# Substitutions in a minibinder against 3-deoxy-D-manno-octulosonate 8-phosphate phosphatase

The target was 3-deoxy-D-manno-octulosonate 8-phosphate phosphatase.

Target sequence: MENKFQNITTIILDVDGVMTDGVMIYGNRGEEFKNFSVRDGKGISLAKAAGLRIFLMTTEKTELVMNRAKKLKIEDDAYLGIKNKGKCLEKLLTKNNLDLKNIAFIGDDINDIPVLSKVGLSIAVNDAVEEVKEIVKERGGFITNKKGGQGAIREAIETILKEQGRWREVVEKDIQRQFNEER

Starting minibinder: EEFLTLSEMYKIMREIKENGKPAGPLSKEARQSLIEVVDDLLAEVRDPNDEKGGFTKDDLKNIKAVLER

Predicted structure:
Amino acid sequence: MENKFQNITTIILDVDGVMTDGVMIYGNRGEEFKNFSVRDGKGISLAKAAGLRIFLMTTEKTELVMNRAKKLKIEDDAYLGIKNKGKCLEKLLTKNNLDLKNIAFIGDDINDIPVLSKVGLSIAVNDAVEEVKEIVKERGGFITNKKGGQGAIREAIETILKEQGRWREVVEKDIQRQFNEER
Amino acid sequence: EEFLTLSEMYKIMREIKENGKPAGPLSKEARQSLIEVVDDLLAEVRDPNDEKGGFTKDDLKNIKAVLER
């Protein structure tokens, strides 16, 4: 029986409710603010260092999401303003010569179901809606212990890399890099 | 391409800003997606001299005009 974790080369992330806690904060002029997790940011950096490819696929198209993608250095693989995630997934696979079995997707809400229903590893954040959790369980994926915006992405990355037997090596390499840096 | 990455969107917007047109043809879907992104950035501008996504309000208006015809 094929181990789903061993096949994973690519992780696709939603933003709202996955990178964030799904809360919208508005200013009096319609400014939008979101909270992002520092833990998730480090997790994404480690995943990339391990050779995993990270995509964003989000309905959001605001400047603050653009800035987060830039900070994470994933703007080459960030798809914003996506109305049909299932169709975007199909085009993403063709463009990048990827197979569904190599894809993990982390989602939280109903608009993620077309992707969660197809990918090799389906993942739900702890506070995902019940319909998403049901599909993730049916497909043999997992639900994180952490909530969206509270380290769920970091947890998912750790789980994948641990199941691949690569987490300790990735951490040790990052520690070595830190010791080699000057002040 | 029907779906553009953020990097591709910025590249096309810079091409329009610098050269008055995209370097290559855009699909109808890509053109519309860019217009929507530009519209969202325009809606966030409060000061004409502020930059959104690295573009001023005038930049965004000009980019939109090019994308629409």
């Amino acid at each position: 029986m094929e181990n789903k974790f061993q096949n994973i080369t690519t992780i696709i992330l939603d933003v709202d409710g996955v990178m964030t806690d799904g809360v919208m904060i508005y200013g009096n002029r319609g400014e939008e603010f979101k909270n992002f997790s520092v833990r998730d940011g480090k997790g994404i950096s480690l995943a990339k260092a391990a050779g995993l490819r990270i995509f964003l696929m989000t309905t959001e198209k605001t400047e603050l999401v653009m800035n987060r993608a830039k900070k994470l250095k994933i703007e080459d693989d960030a798809y914003l303003g996506i109305k049909n995630k299932g169709k975007c997934l199909e085009k993403l696979l063709t463009k990048n010569n990827l197979d569904l079995k190599n894809i993990a997707f982390i989602g939280d809400d109903i608009n993620d179901i077309p992707v969660l229903s197809k990918v090799g590893l389906s993942i739900a954040v702890n506070d995902a809606v019940e319909e998403v959790k049901e599909i993730v369980k049916e497909r043999g994926g997992f639900i994180t212990n952490k909530k969206g915006g509270q380290g769920a992405i970091r947890e998912a990355i750790e789980t994948i890399l641990k199941e691949q037997g690569r987490w300790r090596e990735v951490v040790e390499k990052d520690i070595q890099r830190q010791f080699n840096e000057e002040r | 391409e029907e779906f553009l990455t953020l990097s591709e969107m910025y590249k096309i917007m810079r091409e329009i800003k610098e050269n008055g047109k995209p370097a290559g043809p855009l699909s109808k879907e890509a053109r519309q997606s860019l217009i929507e992104v530009v519209d969202d950035l325009l809606a966030e501008v409060r000061d004409p001299n502020d930059e959104k996504g690295g573009f001023t309000k005038d930049d965004l208006k000009n980019i939109k005009a090019v994308l629409e015809r």

All structures and binding effects described here were predicted by computer, and none was measured in the laboratory.

## T5S

With T5S, predicted binding was essentially unchanged, so the starting design remained the reference, the best design so far. Binder Thr5, in the loop before the first helix, lay against target Asp76 and Tyr79. Serine kept those contacts and added a hydrogen bond to the Asp76 backbone. Trading a methyl group for that bond apparently made little net difference.

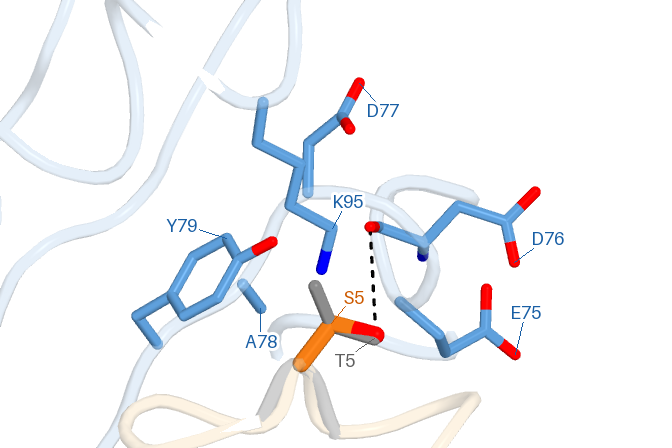
T5S with target Asp76, Tyr79 and nearby residues, showing the old side chain in gray, the new one in orange and the target in blue. Each close-up shows one of several predicted models, with close polar atoms joined by dashes; some don't hold up in repeat predictions, and the text doesn't count them.

## Y10L

Y10L improved predicted binding and became the reference. In the binder's first helix, Tyr10 had only grazed target Met66, and leucine only grazed target Lys70. Elsewhere, binder Leu6 gained contact with target Leu80, binder Val37 with target Lys61, and binder Arg46 with the target's Gly30 backbone, while binder Glu2 lost its salt bridge to target Lys87. The benefit may have been indirect, with the smaller side chain letting the binder settle differently.

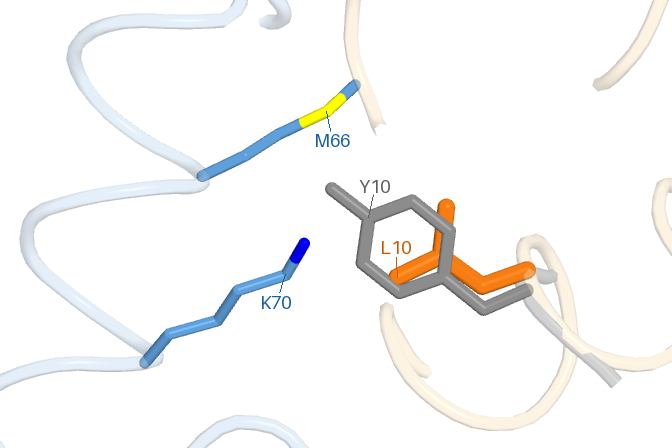
Y10L with target Met66 and Lys70.

## L6Y

The L6Y mutant scored far below the reference in predicted binding. Leu6, early in the binder's first helix, rested against target Met66, Glu75 and Leu80, and its backbone hydrogen-bonded to those of Glu75 and Ala78. Tyrosine touched the same residues but lost the Glu75 backbone bond. Binder Ser7 and Glu44 also lost bonds to the target backbone, and binder Leu41 came off Met66. The larger, rigid ring probably kept the binder from seating closely.

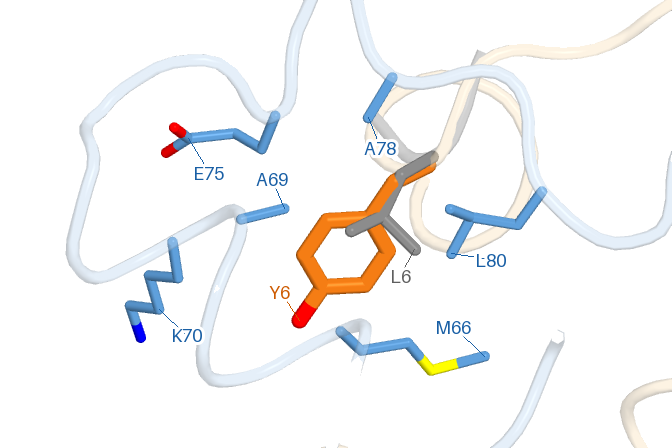
L6Y with target Met66, Ala69, Lys70, Glu75, Ala78 and Leu80.

## G53M

The predicted effect of G53M was positive, and this mutant, carrying Y10L as well, became the reference. Gly53, in a binder loop, had offered only a backbone hydrogen bond to target Glu63. Methionine preserved that bond and laid its side chain against Glu63 and Met66 on a target helix. Covering this surface with a flexible, nonpolar group plausibly outweighed a lost contact between binder Glu36 and target Lys61.

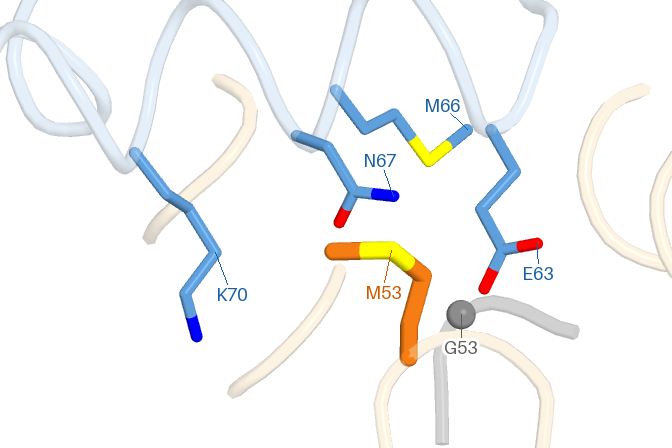
G53M with target Glu63, Met66, Asn67 and Lys70.

## E2S

E2S left predicted binding about the same and was not kept. Glu2, near the binder's N-terminus, formed a salt bridge with target Lys87 in this reference, whereas serine made no lasting contact. That bridge had come and gone in earlier models, and such pairs often contribute little when water competes for both charges.

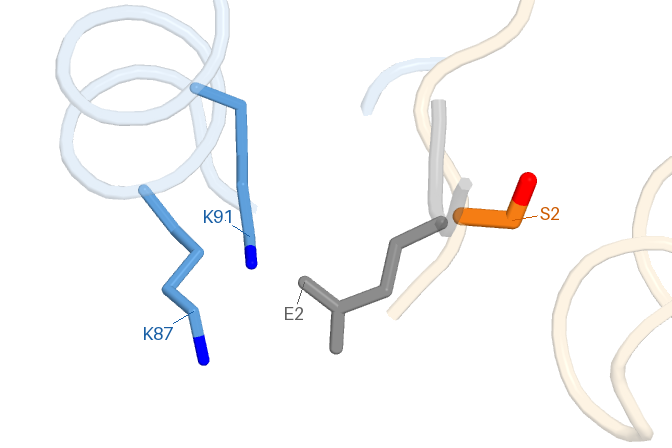
E2S with target Lys87 and Lys91.

## S7R/K52R

Predicted binding was reduced for S7R/K52R. In the binder's first helix, Ser7 hydrogen-bonded to target Asp76 and the Glu75 backbone. Arginine kept the backbone bond and formed salt bridges with both acids, while binder Arg52 retained the bridge that Lys52 had made to target Glu63. The added charge pairing therefore brought no net benefit. Immobilizing a long side chain in place of serine may have been costly, but either substitution could have been responsible.

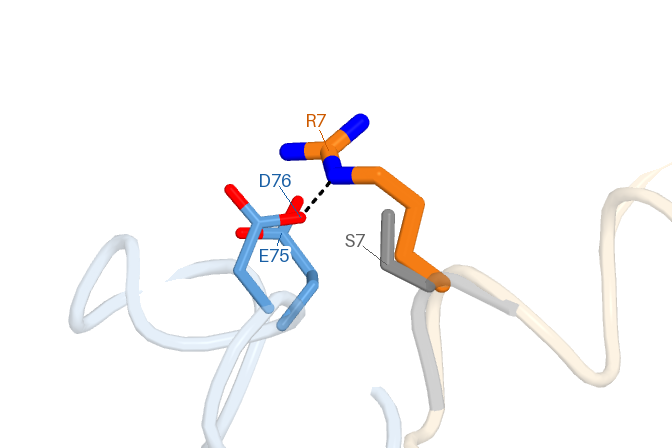
S7R with target Glu75 and Asp76.

## L6W/E44H

L6W/E44H was expected to reduce affinity sharply. Binder Trp6 still touched target Met66 and Glu75 and also reached Leu80. In the binder's second helix, His44 removed the like-charge pairing of Glu44 with target Glu63 but only brushed Gly30 and Glu32. The binder also lost its Asp40 salt bridge to Lys61, its Leu41 contact with Met66 and its Met53 backbone bond to Glu63. Excess bulk at position 6 would fit the tyrosine result, although histidine may have contributed.

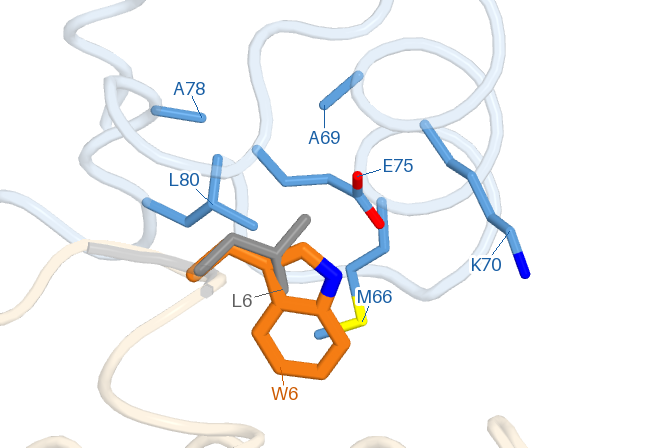
L6W with target Met66, Glu75, Leu80 and nearby residues.

## K52D

K52D had a strongly negative predicted effect. Lys52, in a binder loop, lay along target Glu63 and formed a salt bridge with it. Aspartate put a negative charge beside that acid instead, and neighboring binder Met53 lost its backbone bond to Glu63. Replacing attraction with repulsion most likely disturbed the way this loop held the target helix.

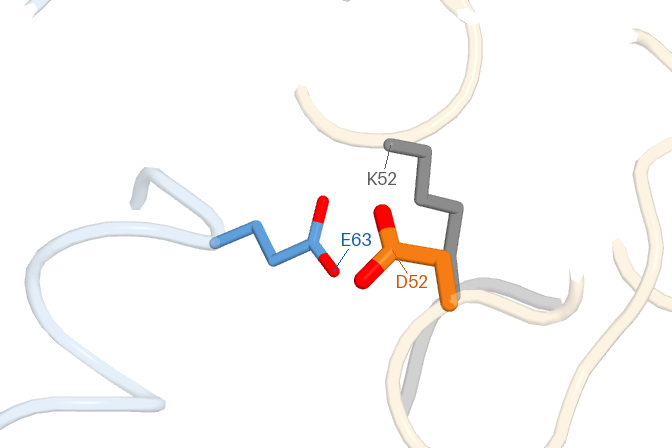
K52D with target Glu63.

## E44K/R46K

The E44K/R46K mutant scored below the reference in predicted binding. Binder Lys44 removed the like-charge pairing with target Glu63, yet only skimmed Glu32, Thr62 and Glu63, with no salt bridge. In the following binder loop, Arg46 had lightly touched target Glu31, and lysine was similarly loose beside Arg29. Binder Asp40 shifted from target Lys61 to Thr62, and binder Met53 lost its Glu63 backbone bond. Those changes may have outweighed any relief of repulsion, though the substitutions were not tested separately.

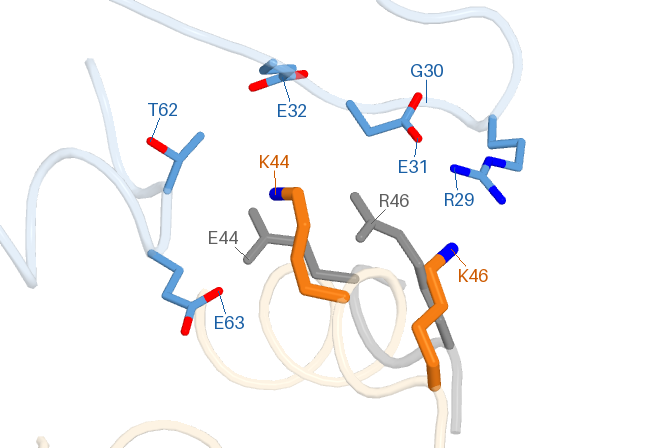
E44K/R46K with target Arg29, Gly30, Glu31, Glu32, Thr62 and Glu63.

## T5M/S7N

With T5M/S7N, predicted binding fell steeply. Binder Thr5 and Ser7 had flanked Leu6 and fitted against target Glu75, Asp76 and Tyr79. The mutant could not be placed reliably on the target, so its contacts offered no explanation. Both new side chains were larger, which may have been awkward where the two backbones ran so close.

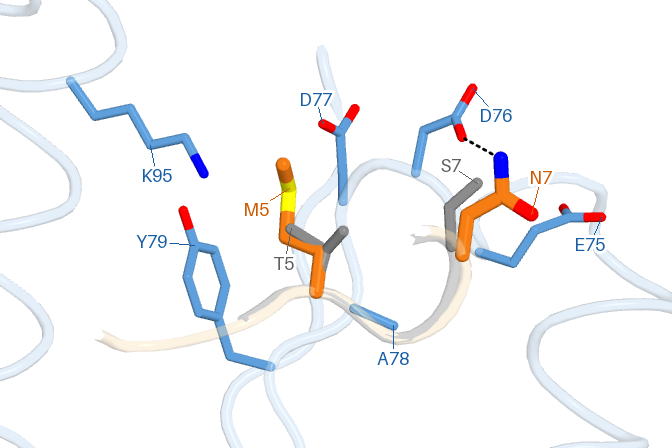
T5M/S7N with target Glu75 through Tyr79 and Lys95.

## L6E

L6E reduced predicted binding. Like leucine, glutamate at binder position 6 touched target Met66 and Glu75 and bonded to the Ala78 backbone. It also reached Leu80, while binder Leu41 lost contact with Met66. Similar contacts probably concealed poorer chemistry, since a carboxylate is costly to strip of water among nonpolar residues, particularly near another acid.

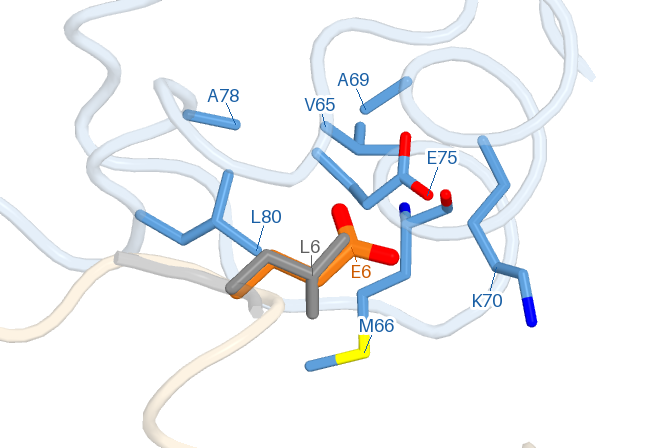
L6E with target Met66, Glu75, Leu80 and nearby residues.

## L41T

The predicted effect of L41T was negative. From the binder's second helix, Leu41 reached target Glu63 and Met66, whereas threonine made no persistent contact with the target. The shorter, more polar side chain likely left part of the Met66 surface uncovered, and threonine is also less favorable in a helix.

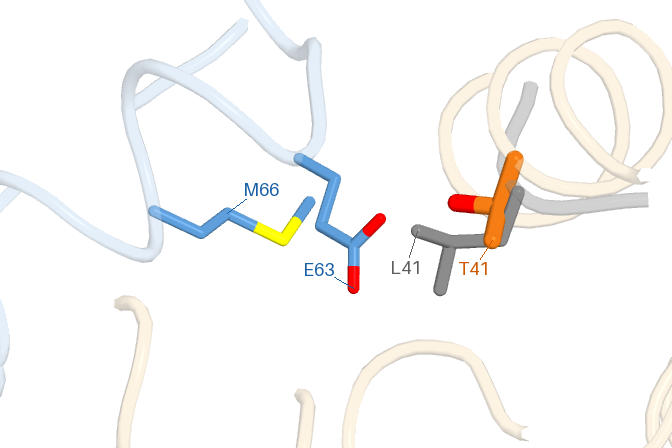
L41T with target Glu63 and Met66.

## L6K

L6K was expected to reduce affinity greatly. Binder Leu6 had nestled against target Met66 and Glu75, but the lysine mutant gave no dependable bound model from which to read new contacts. Together with the glutamate result, this suggested that the site disfavored either charge, despite the nearby acid.

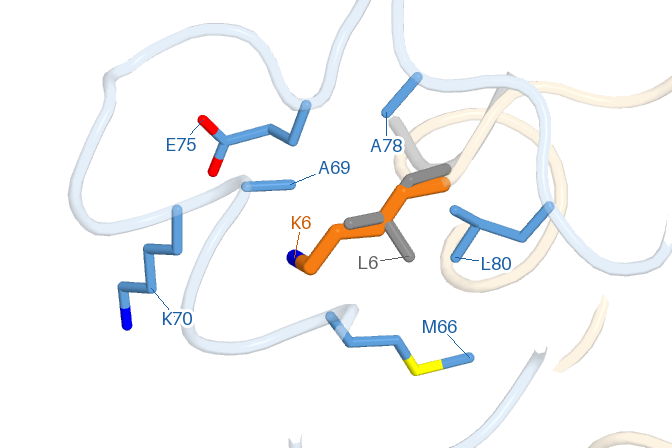
L6K with target Met66, Lys70, Glu75 and nearby residues.

## L6F/M53D

Predicted binding was greatly reduced for L6F/M53D. Binder Phe6 kept leucine's contacts and added target Lys70 and Leu80. Binder Asp53 formed a salt bridge with Lys70 but gave up methionine's contacts with target Glu63 and Met66, including the backbone bond. The bridge may have been a poor exchange for that nonpolar cover, although the ring at position 6 could also have done harm.

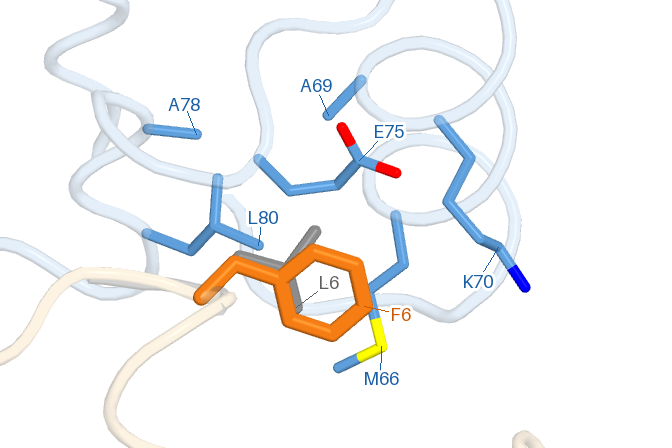
L6F, from L6F/M53D, with target Met66, Lys70, Glu75, Leu80 and nearby residues.

## L6F/L41D

L6F/L41D scored far below the reference in predicted binding. Binder Phe6 again spread to target Lys70 and Leu80, while binder Asp41 lost leucine's hold on target Glu63 and Met66. A short acid seemed ill suited to an acidic and nonpolar patch, in line with the loss seen for threonine. Phenylalanine was not tested alone, so its share remained uncertain.

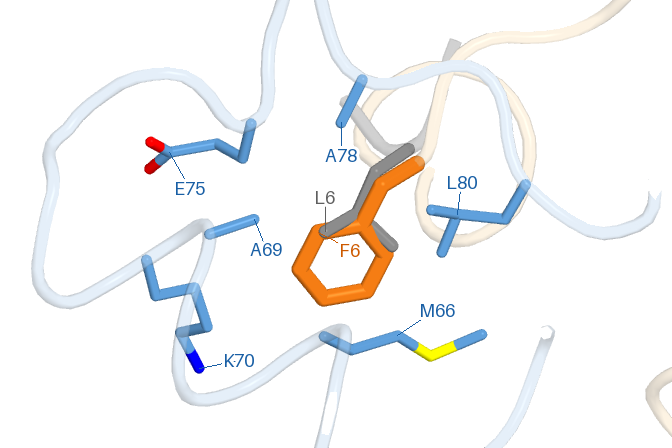
L6F, from L6F/L41D, with target Met66, Ala69, Lys70, Glu75, Ala78 and Leu80.

## E29S/D40E

E29S/D40E was expected to enhance affinity and became the reference. Both positions lay in the binder's second helix, and neither glutamate nor serine at 29 had a stable target contact. Asp40 had formed a salt bridge with target Lys61. The longer Glu40 lay against both Lys61 and Thr62 without that bridge, and binder Glu36 regained contact with Lys61. Broader coverage of this target loop was a plausible cause, but the gain could be assigned only to the pair.

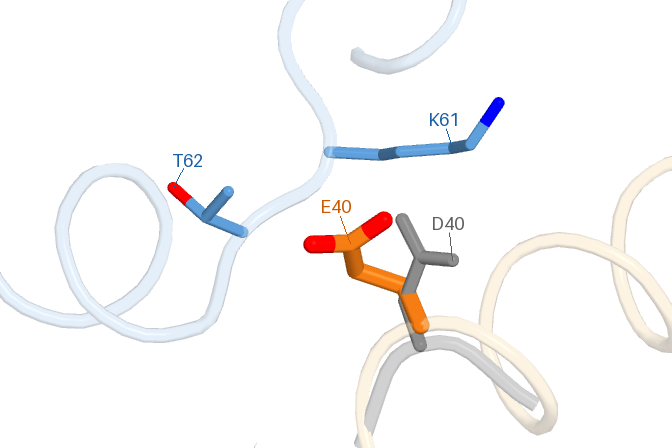
D40E with target Lys61 and Thr62.

## T5N/E40W

T5N/E40W lowered predicted binding. Binder Asn5 kept threonine's contacts with target Asp76 and Tyr79 and added a bond to the Asp76 backbone, as serine had. Binder Trp40 touched target Lys61 and Thr62, like glutamate. However, binder Glu36 slipped off Lys61, and binder Met53 lost a contact it had been making with target Lys70. Tryptophan's bulk or the lost negative charge near Lys61 may have mattered, but asparagine could not be excluded.

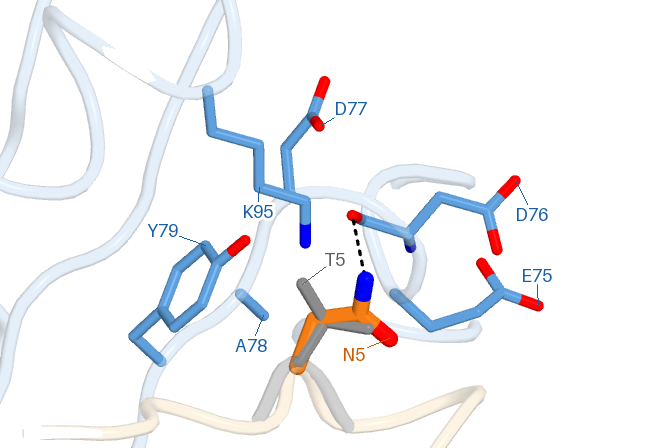
T5N with target Asp76, Tyr79 and nearby residues.

## F3R/E51P

For F3R/E51P, the predicted effect was strongly negative. Phe3, in the binder's N-terminal loop, sat among target Tyr79, Ile82, Lys87, Cys88 and Lys91, and arginine retained only Ile82. Binder position 51 merely brushed target Glu63 with either side chain, and binder Arg46 lost its bond to the target's Gly30 backbone. Putting a positive charge in a nonpolar site bordered by lysines was the likelier cause, though proline could also have altered its loop.

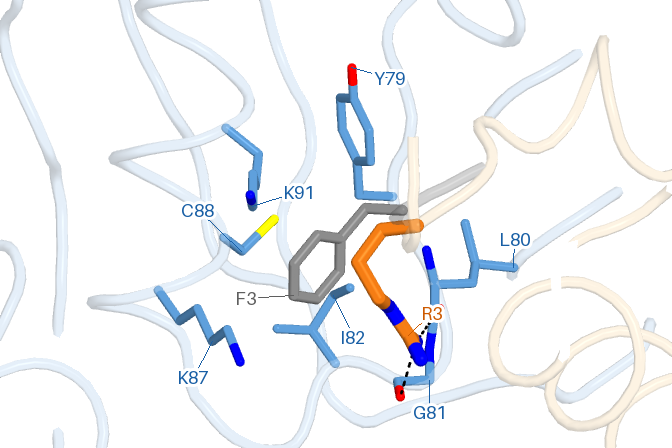
F3R with target Tyr79, Ile82, Lys87, Cys88, Lys91 and nearby residues.

## The final design: Y10L/E29S/D40E/G53M

The best design combined Y10L, G53M and E29S/D40E. It scored far above the starting design in predicted binding, and its interface was modelled with confidence.

Final sequence: EEFLTLSEMLKIMREIKENGKPAGPLSKSARQSLIEVVDELLAEVRDPNDEKMGFTKDDLKNIKAVLER

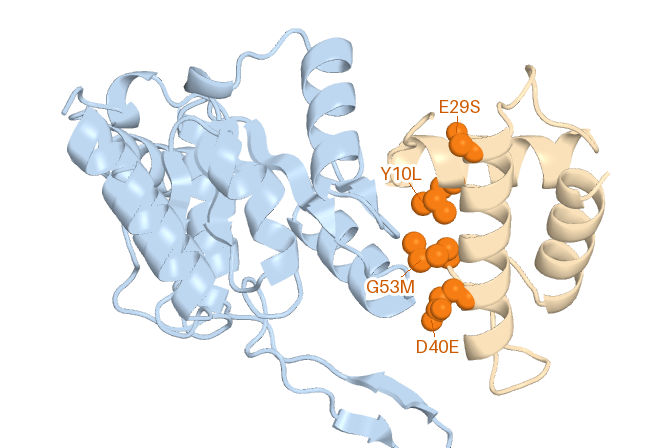
The final complex, with the target in pale blue, the binder in pale orange and the side chains that differ from the start as orange spheres.

## What this target wants from a binder

The predictions favor nonpolar side chains of moderate size around target Met66, supplied by binder Leu6, Leu41 and Met53. Leucine was preferred at position 6, where every mutant with a ring or a charge fared worse. Position 41 appears to need leucine's reach, and methionine improved on glycine at 53. At the edge of this patch, position 10 favored leucine over tyrosine.

Along target Glu75 to Tyr79, the models favor preserving the backbone hydrogen bonds of binder Leu6 and Ser7, with small polar side chains at 5 and 7. Binder Phe3 fills the adjoining site around target Tyr79, Ile82 and Cys88, which appears to suit an aromatic ring. The evidence against larger residues at 5 and 7, and against arginine at 3, came only from double mutants.

Among the charges, the predictions favor a positive residue at binder position 52, facing target Glu63, and strongly disfavor aspartate there. Glu40 beside target Lys61 and Thr62 was favored in combination with Ser29, while the Glu2 salt bridge was dispensable. Above all, the predictions argue against giving up close nonpolar fit or backbone hydrogen bonds for an extra salt bridge or a bigger side chain.